# A minibinder against an RNase H domain from Fervidobacterium

This site asks a binder to bury hydrophobic side chains while satisfying the polar groups around them, since its leucines, valine and isoleucine lie among amides and charged residues. The target is an RNase H type-1 domain-containing protein from Fervidobacterium, and the binder has 94 residues.

Target sequence: MNGVIRVYTDGSYKNGMISYGFMLYGFGFDGTIKVSTSRPGTTLQNVEAELKAVLEALKYLKRNYGELNNYTIILCYDLELIKSILTNPRAQARNGYLRNYVEQFRILQQSLGCKILFEKVKGHYHEIHNRLDRAVRRKLNEVLASA

Starting binder: QTLTITVKINGKQVSKKTLKDDVNAADPLKKLKKGTHTLYVEAVIQDDDDPSDVKTFSKTTTFTVESEEPEDVGININVEDDGKKININIIYLD

Predicted complex (target, then binder):
Amino acid sequence: MNGVIRVYTDGSYKNGMISYGFMLYGFGFDGTIKVSTSRPGTTLQNVEAELKAVLEALKYLKRNYGELNNYTIILCYDLELIKSILTNPRAQARNGYLRNYVEQFRILQQSLGCKILFEKVKGHYHEIHNRLDRAVRRKLNEVLASA
Amino acid sequence: QTLTITVKINGKQVSKKTLKDDVNAADPLKKLKKGTHTLYVEAVIQDDDDPSDVKTFSKTTTFTVESEEPEDVGININVEDDGKKININIIYLD
Repeated sequence: MNGVIRVYTDGSYKNGMISYGFMLYGFGFDGTIKVSTSRPGTTLQNVEAELKAVLEALKYLKRNYGELNNYTIILCYDLELIKSILTNPRAQARNGYLRNYVEQFRILQQSLGCKILFEKVKGHYHEIHNRLDRAVRRKLNEVLASA
Repeated sequence: QTLTITVKINGKQVSKKTLKDDVNAADPLKKLKKGTHTLYVEAVIQDDDDPSDVKTFSKTTTFTVESEEPEDVGININVEDDGKKININIIYLD
């Protein structure tokens, strides 16, 4: 039996901090949101945050389910750049920082054992993504205010 | 507030996006020839309650494509401090 999990991701950068989160639908998920913050490890700012959001979503799925051999994950991206980085092998050759994130992505995909498809966030689903965007931005602002 | 980000490469507009409360407008790849390119980014902030309250910020920078073959370049823009700080990252994808 094949199942589908829709994964929305978002990342934000402000004043030397990143916030990154994901939102899950399908397979018992009904808009589950998880958000984290950290100091950046690269100079890629919000691009780093967006990539970490993808990695954290896959780690979360791995921790909760182990293997998803009969499932399809649909990564619902908003930024074309993120899809290009994750799917373009030449990006890895030119950018050492990106190589690390792409390698982690592939390891997690192999560990999950599922198909990963990419889908552009469309107009109607943009409102759904806005819930995640607000959660990511709120968390970032809370952390910056307490610093 | 409404943020509009306009991106020009070598004087030609390649992107224009209008965003509410978004500090990011990373945008599509452009395939560019070898050489030095001029990037101009404009951030226009308009008050939702007072349309005449418009602030415009801009930044110009250059970047170089070294590849003999035309190359995909990702342009990432992050706008902070109510438009006053425009962060630009050039990502070479090919």

All structures and binding effects here come from computation, not measurement. Each candidate is made from, and compared with, the best design so far, called the working design.

## The binder's C-terminal loop and nearby strands

The first candidate carries A26D and L93E. Binder A26 grazes target L79, while L93 rests against target L81 and A91 and makes backbone hydrogen bonds to N88 and A91. Under these mutations, the interface is predicted to become much weaker. No reliable binding mode emerges. Both mutations bring charge beside hydrophobic groups, where shedding water is probably costly.

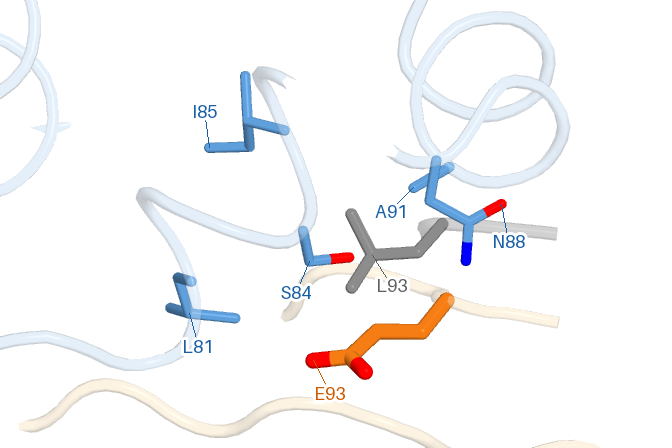
L93E near target L81, S84, I85, N88 and A91, with the old side chain gray, the new one orange and target residues blue. Here and below, any dashes link polar atoms that lie close in one sampled model; only those that persist from model to model count as bonds in the text.

Next come E80P and D94E. Binder E80 hydrogen-bonds to the backbone of target N15, and D94 bonds to target N88 and, through its backbone, R94. In this variant, predicted recognition is poorer than in the working design. Its placement is uncertain. Proline removes the carboxylate and may distort the strand, though the longer acid at 94 could also contribute.

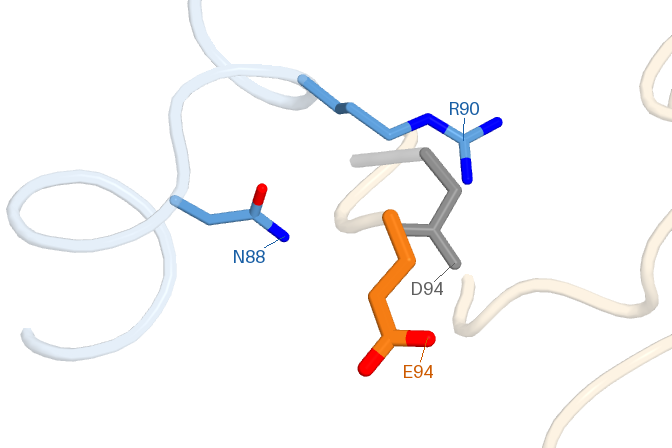
D94E beside target N88 and R90.

N87H and D94R alter binder N87, which lies against target Q45, and D94, the partner of target N88. With these mutations, the binder may well bind less avidly, according to the prediction. The complex is again poorly defined. Nearby target arginines could repel a new arginine, but the histidine's share is unknown.

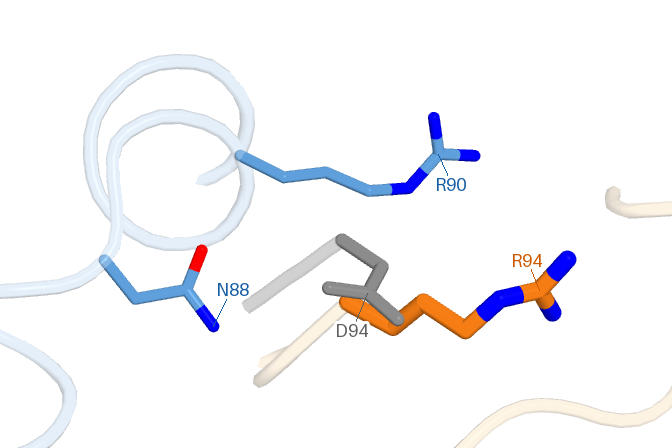
D94R beside target N88 and R90.

G74R and L93F replace binder G74, which just reaches target L81, and L93, which leans on that leucine. With this pair, the binder is expected to hold the target less firmly. No dependable arrangement is found, possibly because both larger side chains crowd the same patch.

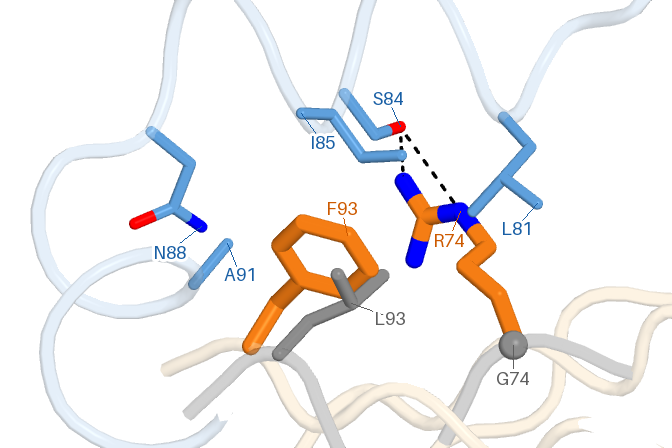
L93F and G74R, shown with target L81, S84, I85, N88 and A91.

## The loop facing target D133 and R137

Two changes are made to the binder, D22G and V23R, at loop positions with no lasting target contact. The predicted outcome is a large improvement. Binder R23 forms a salt bridge with target D133 and lies along R137 despite their like charges, while G22 grazes R137. Binder N24 gains a hydrogen bond to the target Y13 backbone, and A25 and D27 engage target N46. The salt bridge plausibly anchors the loop, and glycine may help it turn, though neither mutation is tested alone. Both enter the working design.

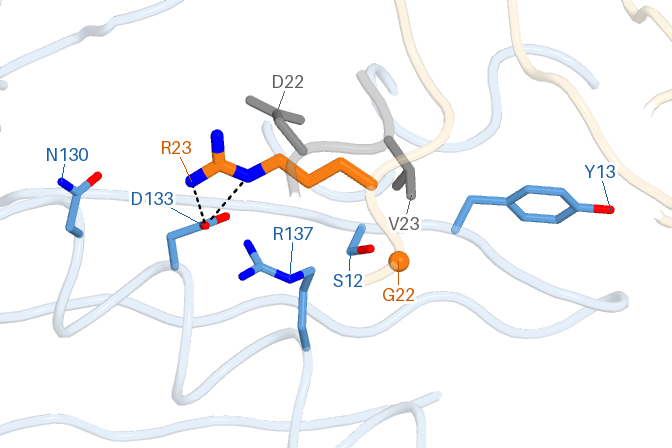
V23R and D22G, shown with target S12, Y13, N130, D133 and R137.

## The strands facing target Y13 and T43 to V47

The following candidate combines T38E and N89Q. Binder T38 has no persistent contact, whereas N89 hydrogen-bonds to target T43 and touches T43 and L44. Against the working design, the pair is predicted to leave a far poorer binder. Q89 bonds to target Q45 instead, and E38 stays out of contact. The binder's R23 salt bridge and N24 hydrogen bond disappear, which may explain the decline, although the contacts do not reveal which mutation disturbs them.

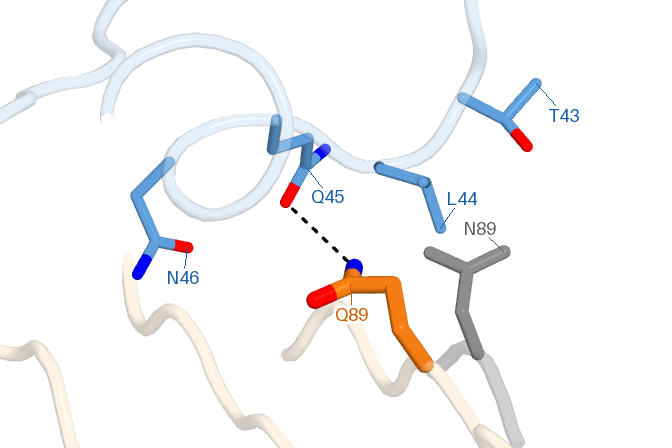
N89Q near target T43, L44, Q45 and N46.

E80I and N89T change binder E80, now bonded to target Y13 and the N15 backbone, and N89, the partner of target T43. Under these mutations, the modelled interface becomes much weaker. I80 only brushes Y13, and T89 keeps just its contact with L44. A new salt bridge from binder D94 to target R90 apparently cannot offset the lost hydrogen bonds, which include those of binder N24 and D27.

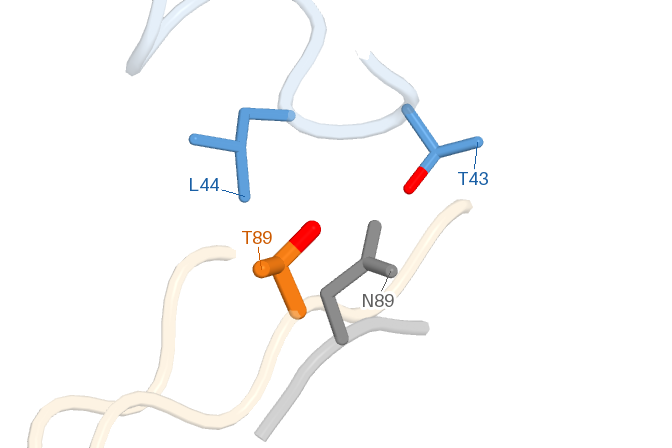
N89T beside target T43 and L44.

E71R and E80D affect the salt bridge from binder E71 to target R94, and the hold of binder E80 on target Y13 and N15. In this variant, computed recognition is far poorer than in the working design. R71 sits near target R90, and D80 scarcely reaches Y13 and N15. Trading attraction for repulsion is a likely cost, and the shorter acid may add to it.

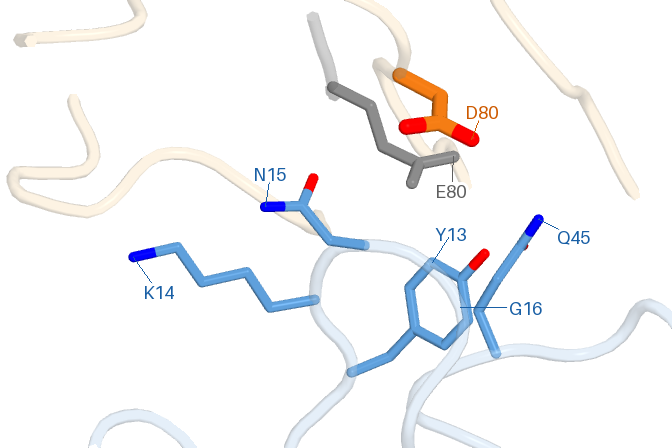
E80D near target Y13, K14, N15, G16 and Q45.

P28V accompanies N89Q in the next candidate. Binder P28 has no stable target contact, and N89 meets target T43 and L44. With these mutations, the prediction is that the binder may well bind much more avidly. Q89 lies against target L44 and Q45 and hydrogen-bonds to Q45. V28 makes no lasting contact, but binder D27 moves from target N46 to target E80, and R23 gains a bond to target N130. Valine suits a strand better than proline and may reposition its neighbor. Since N89Q fared badly alongside T38E, its value appears to depend on context. P28V and N89Q are both carried forward.

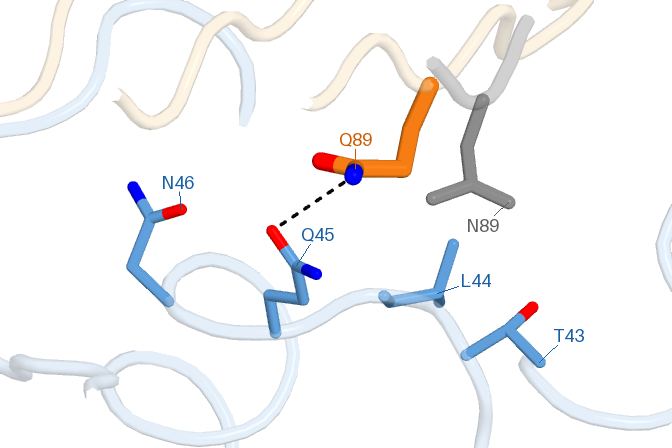
N89Q with target T43, L44, Q45 and N46.

N76Y and E80W replace binder N76, which bonds to target N46 and touches V47, and binder E80, which meets target Y13 and the N15 backbone. Against the working design, they are predicted to leave a much poorer binder. The variant cannot be placed reliably. Bulky rings probably fit badly where smaller polar groups made hydrogen bonds.

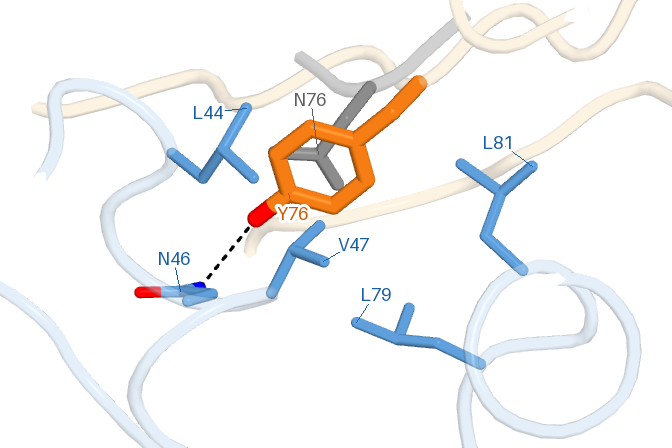
N76Y among target L44, N46, V47, L79 and L81.

## The rim and the patch around target L81

L19W and L29Y enlarge binder L19, which skims target H124, and L29, which lies against target E80 and L81. Under these mutations, the interface is expected to become weaker. W19 finds no lasting partner. Y29 keeps the leucine's contacts, but binder D27 loses its backbone-directed bonds to target E80 and L81, perhaps displaced by the ring.

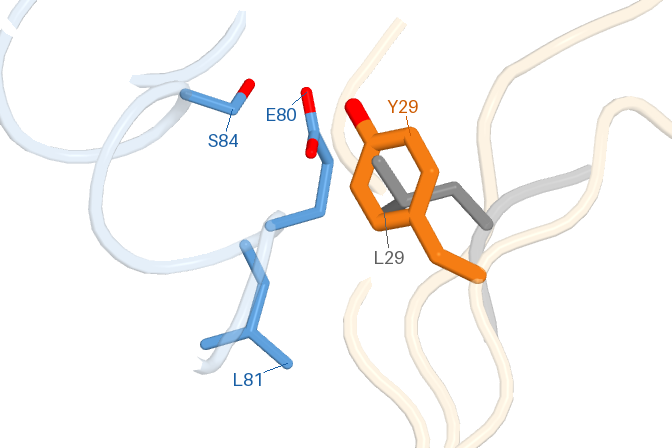
L29Y beside target E80, L81 and S84.

N24Q joins E80W next. Binder N24 now only brushes target S12 and Y13, while E80 touches Y13 and bonds to the N15 backbone. In this variant, predicted recognition is far poorer than in the working design. No convincing complex emerges. Both candidates with W80 behave this way, casting suspicion on tryptophan without isolating it.

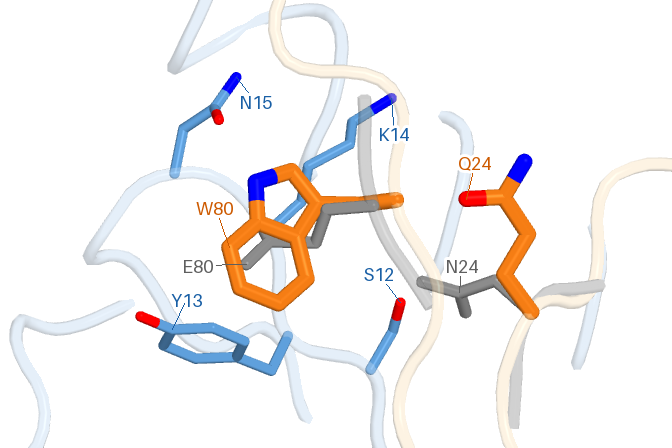
E80W and N24Q near target S12, Y13, K14 and N15, with the variant laid onto the earlier design's pose.

D27I and L93Y follow. Binder D27 contacts target L79 to L81 and bonds to the E80 and L81 backbone. Binder L93 nestles against target L81, S84 and I85, with backbone bonds to N88 and A91. With these mutations, the modelled binder may well bind far less avidly. I27 merely grazes L81, and Y93 bonds to S84 but lacks the leucine's backbone bonds. The binder shifts, and its R23 releases target D133 and N130. Isoleucine cannot replace the aspartate's hydrogen bonds, and tyrosine may be too large.

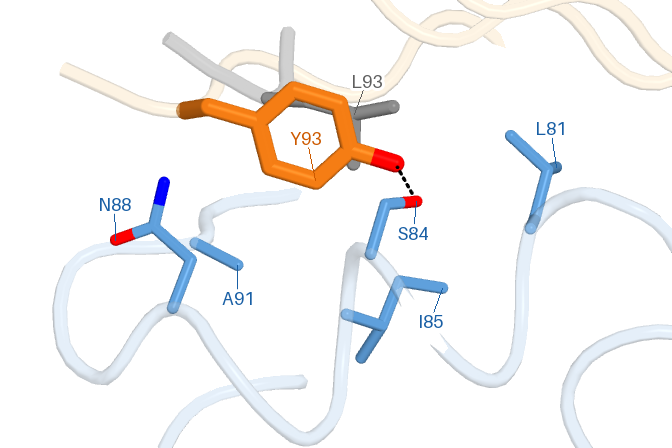
L93Y among target L81, S84, I85, N88 and A91.

N76D and N87F alter binder amides that hydrogen-bond to target N46 and Q45, respectively. With this pair, the binder is predicted to hold the target much less firmly. D76 retains its contacts with N46 and V47, whereas F87 touches Q45 without bonding to it. Binder Q89 also loses its Q45 bond, and L29 leaves target E80 and L81. Lost bonding to Q45 is a plausible cause, though the added charge at 76 may matter too.

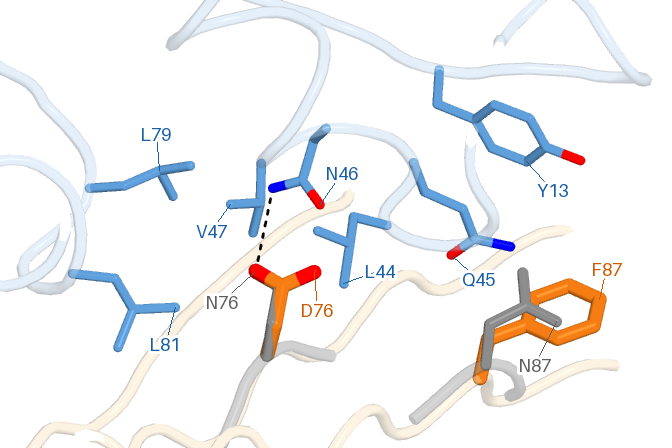
N76D and N87F, shown with target Y13, L44, Q45, N46, V47, L79 and L81.

The changes E80D and L93I are made to the binder, where E80 meets target Y13 and N15, and L93 covers target L81, S84 and I85. The predicted outcome is essentially no change. D80 keeps the N15 backbone bond and touches K14, while I93 rests against S84 and N88. Similar chemistry seems tolerated at both positions, which suggests that E71R drove the earlier decline with E80D, albeit in a different background. Neither mutation is retained.

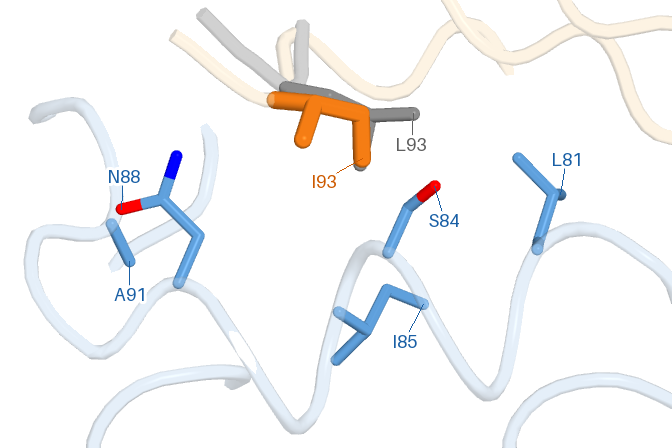
L93I among target L81, S84, I85, N88 and A91.

## The interface as a whole

The best design carries D22G, V23R, P28V and N89Q. It is predicted to bind far better than the starting binder, with a confidently modelled interface.

Final binder: QTLTITVKINGKQVSKKTLKDGRNAADVLKKLKKGTHTLYVEAVIQDDDDPSDVKTFSKTTTFTVESEEPEDVGININVEDDGKKINIQIIYLD

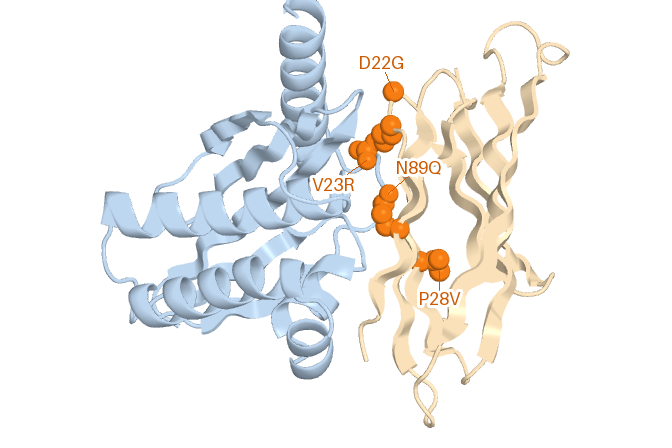
The final complex, with the target pale blue, the binder pale orange and side chains that differ from the start as orange spheres.

Because mutations always come in pairs, single-position preferences are inferences. The predictions favor arginine at binder position 23, reaching target D133 and N130, with glycine before it. They favor aspartate at 27, bonded to the target E80 and L81 backbone, followed by valine. Binder amides at 76 and 78 serve target N46, and those at 87 and 89 serve Q45. Acids suit binder position 71, opposite target R94, and position 80, beside the N15 backbone.

Medium-sized aliphatic side chains at binder positions 29 and 93 cover the patch around target L81. Binder I91 and Y92, never varied, add packing against target L44, V47 and R94. The predictions argue against charge at 93, arginine at 71 or 94, aromatic rings at 29, 76, 80, 87 or 93, and nonpolar replacements for the hydrogen-bonding acids at 27 and 80.